A binder for this site on the SUF system NifU family Fe-S cluster assembly protein, from the DPANN group of archaea, had to cover a chemically mixed surface. Tyrosine rings and a leucine offered nonpolar contact, lysine and arginine brought positive charge, and cysteine-bearing loops exposed backbone groups that give up water only at a cost. All structures and binding outcomes here were computed, not measured.

Target sequence: MMYQEHILDLYKHPHNTGRLKGATHSHRGHNPLCGDDISIELIVDGEKRVKDVKFHGNGCALCIASASLITDAVKGKHIDTVLRLKKDDVLGMMKIPVSHVRLKCVLLPLEAVQKTIINSRGISSTE

Starting minibinder, 73 residues: DFFKERMEKLAKQLAEVAKRITPKDMRTAKRLLNRGLALADKVEKGEASDEEFEAWNQSHSLLAAIVQKYLNQ

Computed backbone of the complex, before any changes:
Amino acid sequence: MMYQEHILDLYKHPHNTGRLKGATHSHRGHNPLCGDDISIELIVDGEKRVKDVKFHGNGCALCIASASLITDAVKGKHIDTVLRLKKDDVLGMMKIPVSHVRLKCVLLPLEAVQKTIINSRGISSTE
Amino acid sequence: DFFKERMEKLAKQLAEVAKRITPKDMRTAKRLLNRGLALADKVEKGEASDEEFEAWNQSHSLLAAIVQKYLNQ
Repeated sequence: MMYQEHILDLYKHPHNTGRLKGATHSHRGHNPLCGDDISIELIVDGEKRVKDVKFHGNGCALCIASASLITDAVKGKHIDTVLRLKKDDVLGMMKIPVSHVRLKCVLLPLEAVQKTIINSRGISSTE
Repeated sequence: DFFKERMEKLAKQLAEVAKRITPKDMRTAKRLLNRGLALADKVEKGEASDEEFEAWNQSHSLLAAIVQKYLNQ
């Protein structure tokens, strides 16, 4: 069963929601086929660490739960550590059996976070 | 009543765009709203299957997409 109590709790009470004043990095992740549409905002400091992170938008329960867990995990981390996160790391955070059909919902927030960094123009505030 | 309230918020937004929405989109939106409301109680009680929860979530997400299309006009 995918929609276990801890997933629904994160859907109802997501972590790190909102907007960041002075965000240095942002990216909108969306999947128009299922209606997931979230934006992630970071403040990356001069030591290339994620000083703060928030997300906002609309998404299914799996997307919102994943976004909450990923934003918790990346706060305080060096951007290189964030870029090394993989599918299996996210699935390990979710602690549920994710069907193949729903895998894209679970991975959308990781992709969005990493794209804020890969699109290096958003992290150039220290360069 | 988290799940029911989420559908009711979209119902209010649908009313806000009622004069601008196409008849086809309004018919689709009403079906999605009714389906989501019909599922909300079972989902809230934790009695829904994964498939029933996904039906609620899809109804909410697709209705939200229709409404958003017209809110930005």

In the starting model, F2 and F3 on the binder's first helix lay against target Y11 and K12, and binder E44 paired with that lysine. The third helix supplied the rest, with D50, F53, E54, W56 and N57 spanning the target's N-terminus, L8, Y11, C60, A61 and R102. Each candidate was a mutated copy of the current lead, initially this starting design, and was compared with it.

## Candidate 1

The mutations F3→D, F53→H and E54→D sharply reduced predicted binding. No reliable complex emerged. Binder F3 had covered target Y11 and K12, while F53 had rested on target Y3, L8 and A61. Making both rings polar probably sacrificed hydrophobic burial, although the effect of shortening E54 could not be separated out.

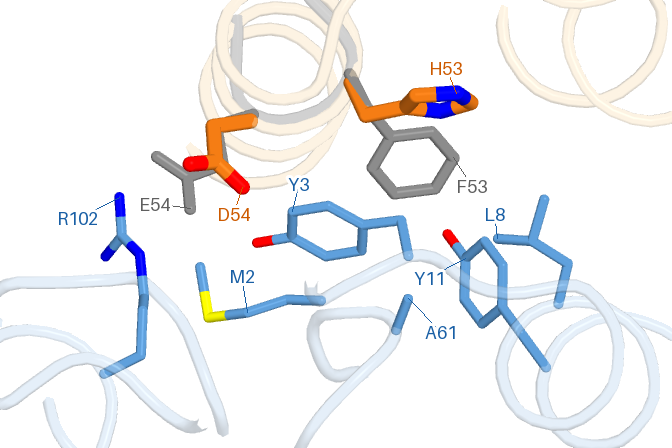
F53→H and E54→D overlaid on the earlier pose near target Y3, L8 and R102, with old side chains gray, new ones orange and target residues blue. Dashes in these pictures mark polar contacts in a single prediction; the text goes by what most predictions agree on, which may be fewer bonds.

## Candidate 2

With F2→A, D50→E and E54→R, predicted affinity decreased steeply. The binder's placement became uncertain. Alanine removed a ring from target Y11 and K12, and glutamate lengthened a side chain that had hydrogen-bonded to the backbone of target M2. Arginine put a positive charge where E54 had paired with target R102, a plausible source of repulsion.

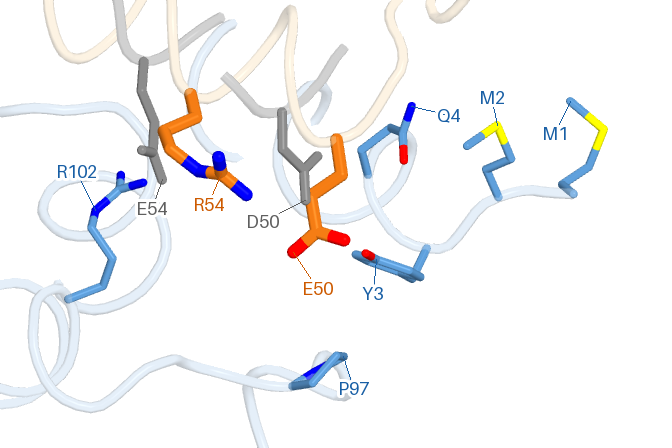
D50→E and E54→R beside target M1, M2, Y3 and R102.

## Candidate 3

Combining E54→D, N57→D and Q58→M greatly improved predicted binding. Binder D54 kept the glutamate's hydrogen bond to target Y3 and its salt bridge to R102. D57 gave up a hydrogen bond to target Y11, kept one to the A61 backbone and also paired with R102. M58 packed on target C34, where glutamine had found no steady partner.

The unchanged binder S61 now hydrogen-bonded to the backbone of target C34, G35 and C60. Closer engagement of these loops may explain the gain, though no single mutation could be credited. All three were carried forward as the current lead.

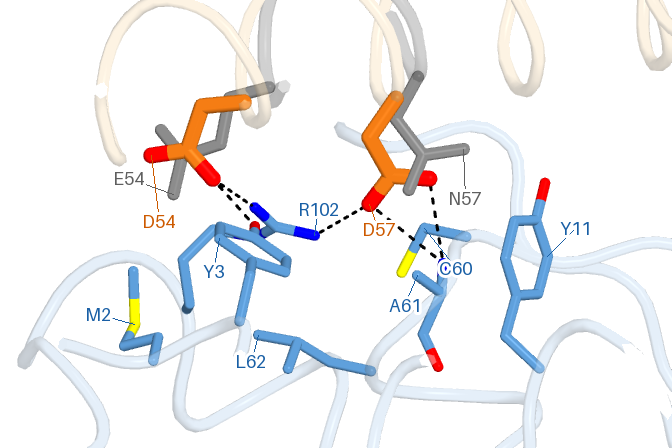
N57→D and E54→D with target Y3, Y11, A61 and R102.

## Candidate 4

The candidate carrying F2→M, R6→M and D50→V ranked far lower. Binder M2 kept contact with target K12 but lost Y11, which binder M6 now packed against. Valine, having no polar side-chain atoms, could not replace the bond from D50 to the target M2 backbone, and it only grazed target Y3 and P97. Binder D54 also lost Y3. New contacts elsewhere apparently failed to offset a looser hold on the target's N-terminus.

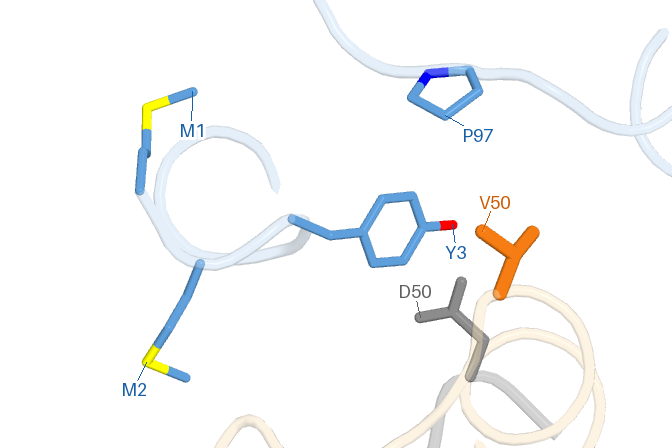
D50→V near target M1, M2, Y3 and P97.

## Candidate 5

F2→M, R6→Y and H60→L together caused a large decrease in predicted affinity. The modelled complex was too uncertain to interpret. Binder R6 and H60 had only brushed target Y11, whereas F2 had packed on both Y11 and K12. Losing that flat ring may have mattered, as might crowding by the new tyrosine.

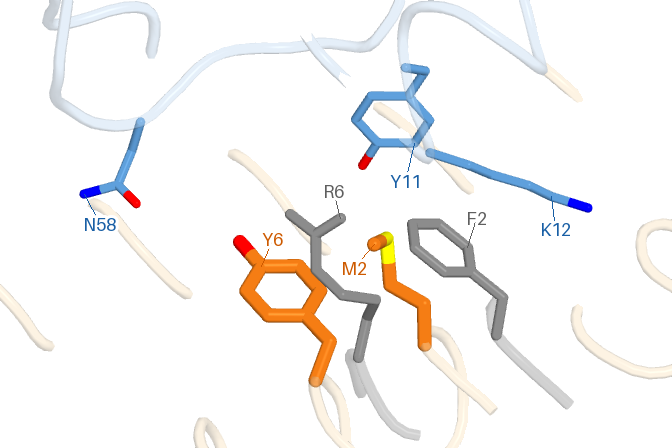
F2→M and R6→Y overlaid on the earlier pose beside target Y11 and K12.

## Candidate 6

The single mutation S61→H strongly reduced predicted binding. Histidine still hydrogen-bonded to the backbone of target C34 and G35, exchanged C60 for D36, and packed on target G35, N58 and G59. However, binder L62 lost its contact with target C34. The larger ring probably disturbed how the helix sat against the loops, despite finding partners of its own.

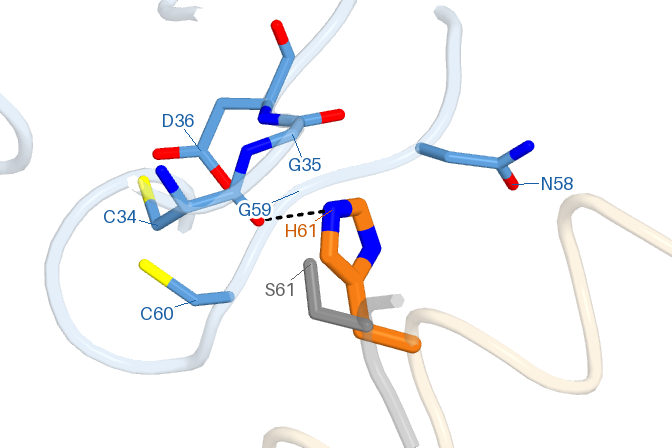
S61→H among target C34, G35, D36, G59 and C60.

## Candidate 7

After R6→N, F53→Y and M58→P, the design ranked much lower. It had no dependable binding geometry. Proline removed the methionine that touched target C34 and, lacking a backbone NH, may have distorted the third helix. Tyrosine also added a hydroxyl to the ring lying on target Y3 and L8.

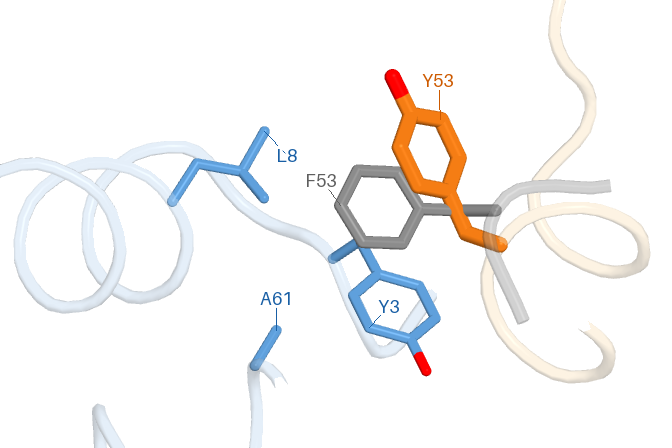
F53→Y overlaid on the earlier pose with target Y3, L8 and A61.

## Candidate 8

D57→T alone increased predicted affinity. Threonine retained the hydrogen bond to the target A61 backbone and packed on Y3, while giving up the salt bridge to R102 and packing on C60 and A61. Binder M58 now lay against target R102. Binder S61 traded its hydrogen bonds to target G35 and C60 for packing on G35 and G59.

A small side chain with both a hydroxyl and a methyl group seemed to suit this partly nonpolar spot, and charge was evidently dispensable, perhaps because binder D54 already paired with the arginine. T57 joined the current lead.

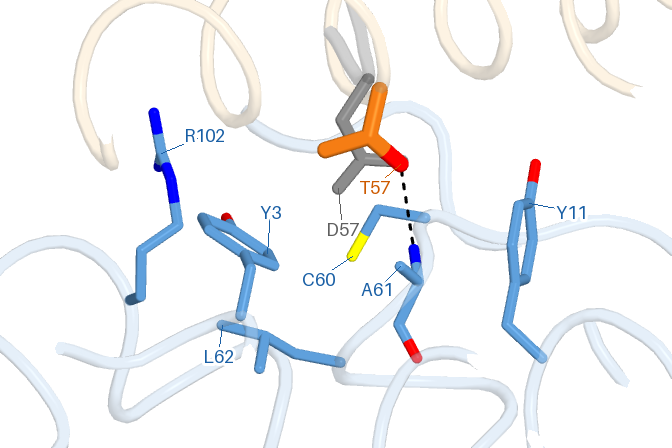
D57→T with target Y3, C60, A61 and R102.

## Candidate 9

Predicted binding under S61→G, L62→F and A64→S was greatly reduced. Glycine lost the serine's hydrogen bond to target C34 and scarcely reached that residue. Binder F62 merely skimmed target L33, where leucine had packed on C34 and G35, and S64 lost alanine's contact with target N58. Binder T57 also released target Y3 and A61. New polar contacts with target Y11 and K12 did not appear to compensate for withdrawal from the loops.

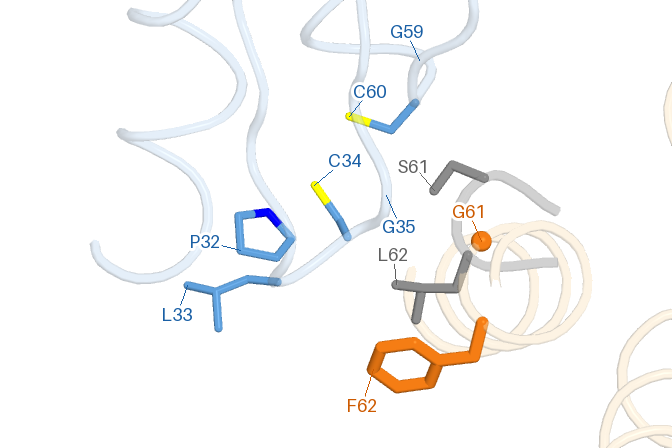
S61→G and L62→F beside target L33, C34, G35 and C60.

## Candidate 10

Introducing F2→Y, F53→E and S61→D lowered the ranking substantially. No credible arrangement of the two chains was found. Glutamate placed a charge at the nonpolar contact with target Y3 and L8, and aspartate placed another against the loop backbone near target C34. Both could be costly to desolvate, and any effect of the hydroxyl on binder Y2 was obscured.

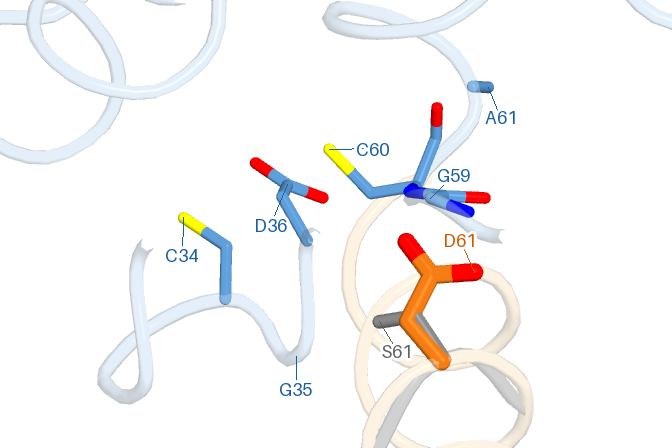
S61→D overlaid on the earlier pose near target C34, G35 and C60.

## Candidate 11

T28→S left predicted binding essentially unchanged. Neither residue at this position in the binder's second helix made steady contact with the target. Binder T57 shifted its packing from target Y3 to C60, suggesting that the Y3 contact was not decisive by itself. The current lead kept T28.

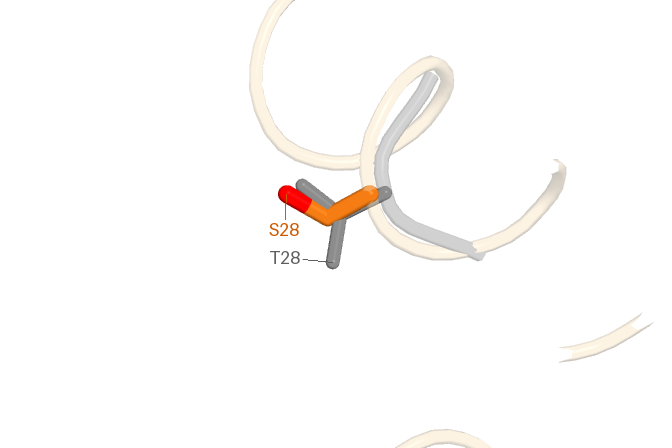
T28→S, with no target residue close enough to be drawn.

## Candidate 12

With A65→P, predicted affinity decreased markedly. Alanine had made only glancing contact with target G35, and proline made no steady contact at all. Yet binder S61 and L62 both lost their packing on G35, and T57 left target Y3. Proline probably disrupted the preceding helical turn, which held S61 and L62 against the loop.

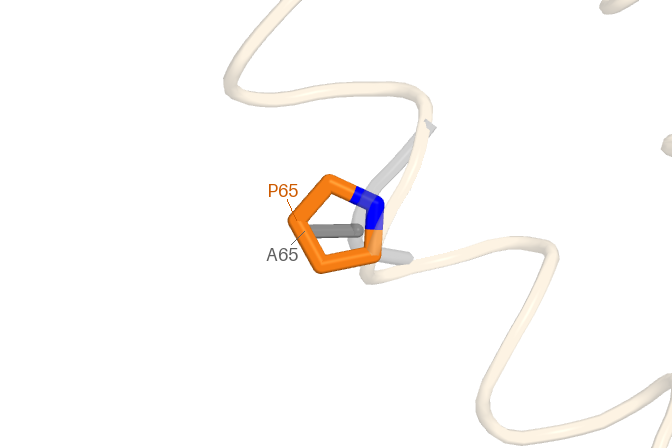
A65→P with the old binder laid onto the new pose and no target residue near enough to be drawn.

## Candidate 13

The set D50→E, M58→F and L62→Y ranked far below the current lead. Its position on the target was unresolved. Each mutation enlarged a contacting residue: D50 had met target M1, M2 and Y3, M58 had met target C34, C60 and R102, and L62 had met target C34 and G35. Crowding was a reasonable but unconfirmed explanation.

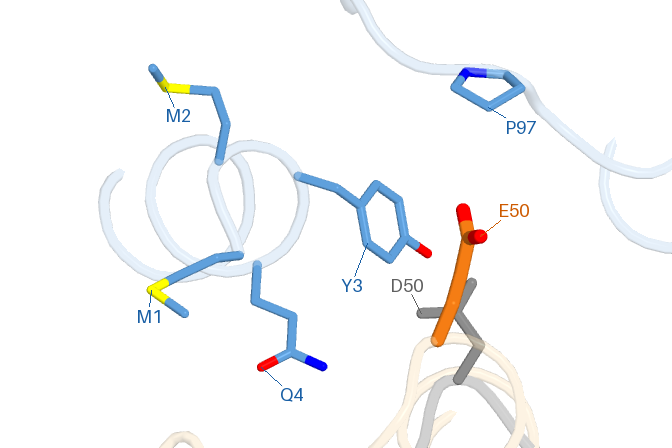
D50→E next to target M1, M2 and Y3.

## Candidate 14

R6→M, F53→L and D54→L greatly reduced predicted binding. The model gave no trustworthy interface. Binder L54 could supply neither the hydrogen bond to target Y3 nor the salt bridge to R102, and L53 offered less surface to target Y3 and L8 than phenylalanine. Nonpolar bulk seemed a poor substitute for these specific matches.

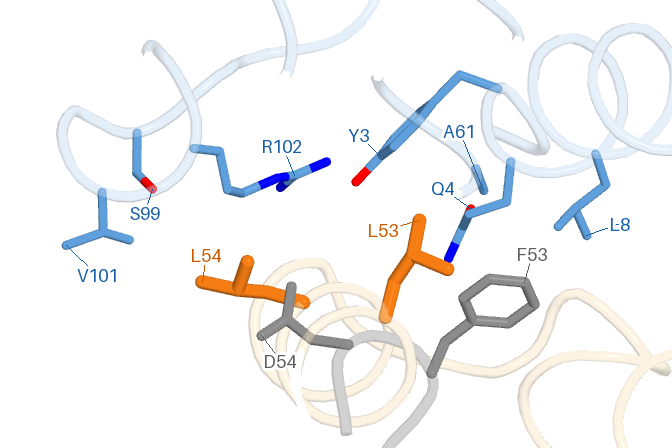
D54→L and F53→L near target Y3, L8 and R102.

## Candidate 15

For R6→L, F53→D and L62→F, the decrease in predicted affinity was large. The chains had no well-defined association. Aspartate replaced the ring on target Y3 and L8 with a short, charged group, a likely liability. Binder F62 had also appeared in candidate 9, where it failed to reproduce leucine's packing.

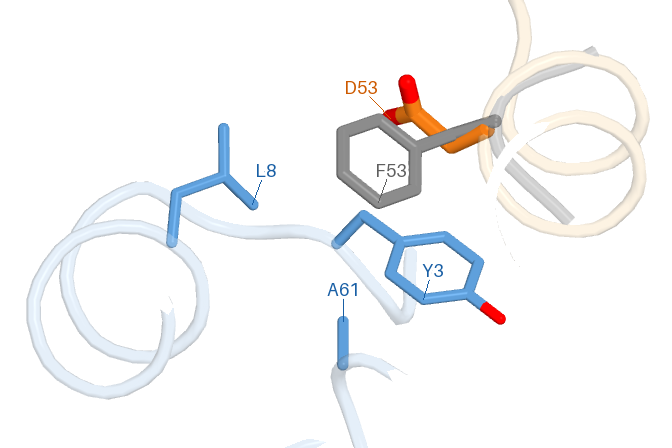
F53→D overlaid on the earlier pose beside target Y3, L8 and A61.

## Candidate 16

A design with R6→Y, M58→D and S61→Y ranked considerably lower. Its docking was unreliable. Although aspartate might have paired with target R102, it removed methionine's nonpolar contact with target C34 and C60. Tyrosine at binder position 61 probably posed the same problem of bulk as histidine had.

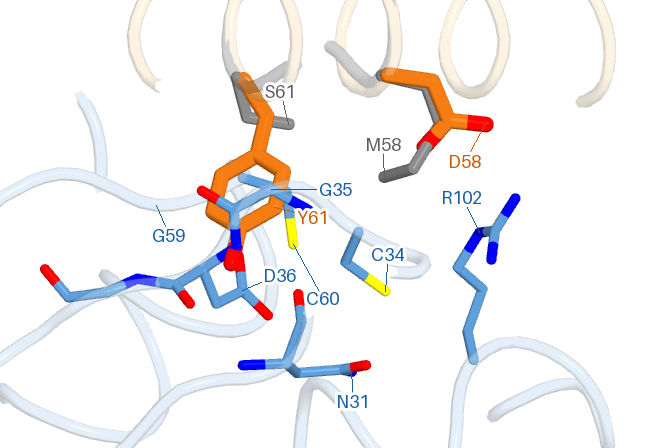
S61→Y and M58→D overlaid on the earlier pose with target C34, G35, C60 and R102.

## Candidate 17

On its own, F53→Y sharply decreased predicted affinity. The ring still packed on target Y3 and L8, but binder T57 lost both its Y3 contact and its hydrogen bond to target A61, and binder M58 left target C34. Binder E44 gained a salt bridge to target K12. The added hydroxyl may have nudged the third helix out of place, and it could also have contributed to the result for candidate 7.

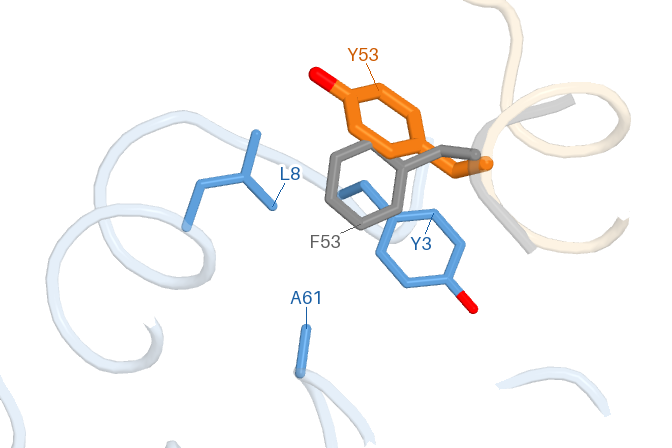
F53→Y with target Y3, L8 and A61.

## Candidate 18

With D50→G, H60→F and A64→R, predicted binding was heavily reduced. No convincing complex was obtained. Glycine removed the side chain that engaged the target's N-terminus, phenylalanine altered a marginal contact with target Y11, and arginine added bulk and charge beside target N58. Their separate effects remained unknown.

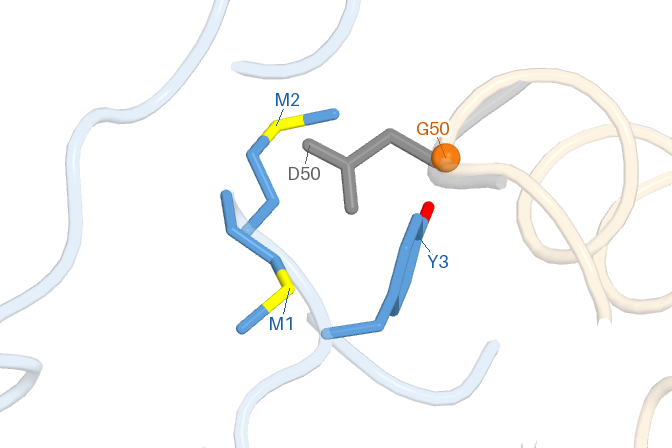
D50→G overlaid on the earlier pose near target M1, M2 and Y3.

## What the predictions favored

Candidate 8 was the best design overall. It differed from the start by E54→D, N57→T and Q58→M, ranked far higher, and had a confidently modelled interface.

Final sequence: DFFKERMEKLAKQLAEVAKRITPKDMRTAKRLLNRGLALADKVEKGEASDEEFDAWTMSHSLLAAIVQKYLNQ

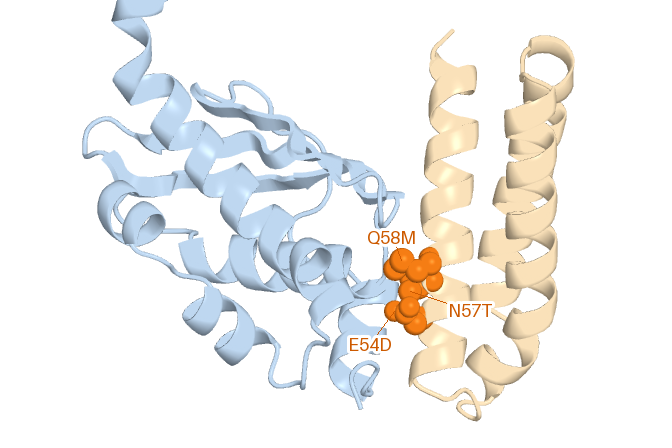
The whole final complex, with the target pale blue, the binder pale orange and side chains that differ from the start as orange spheres.

The predictions favored aromatic cover for target Y11 from binder F2, F3 and W56, with both phenylalanines also reaching target K12. Against target Y3 and L8, they favored phenylalanine at binder position 53, where even tyrosine was strongly penalized. Short acidic residues suited the polar contacts, with binder D50 at the target M2 backbone and D54 at target Y3 and R102, although these were changed only alongside other positions.

At the target's cysteine loops, the preferred pattern was threonine at binder position 57 to bond to the target A61 backbone, and a small serine at 61 to bond to that of target C34. Flexible or aliphatic side chains at binder positions 58, 62 and 64 completed the packing. The clearest things to avoid were a hydroxyl on ring 53, a bulky residue at 61 and proline within the third helix. Combined mutations also argued, less directly, against putting charge at 53, removing the acids at 50 and 54, or stripping the rings from the first helix.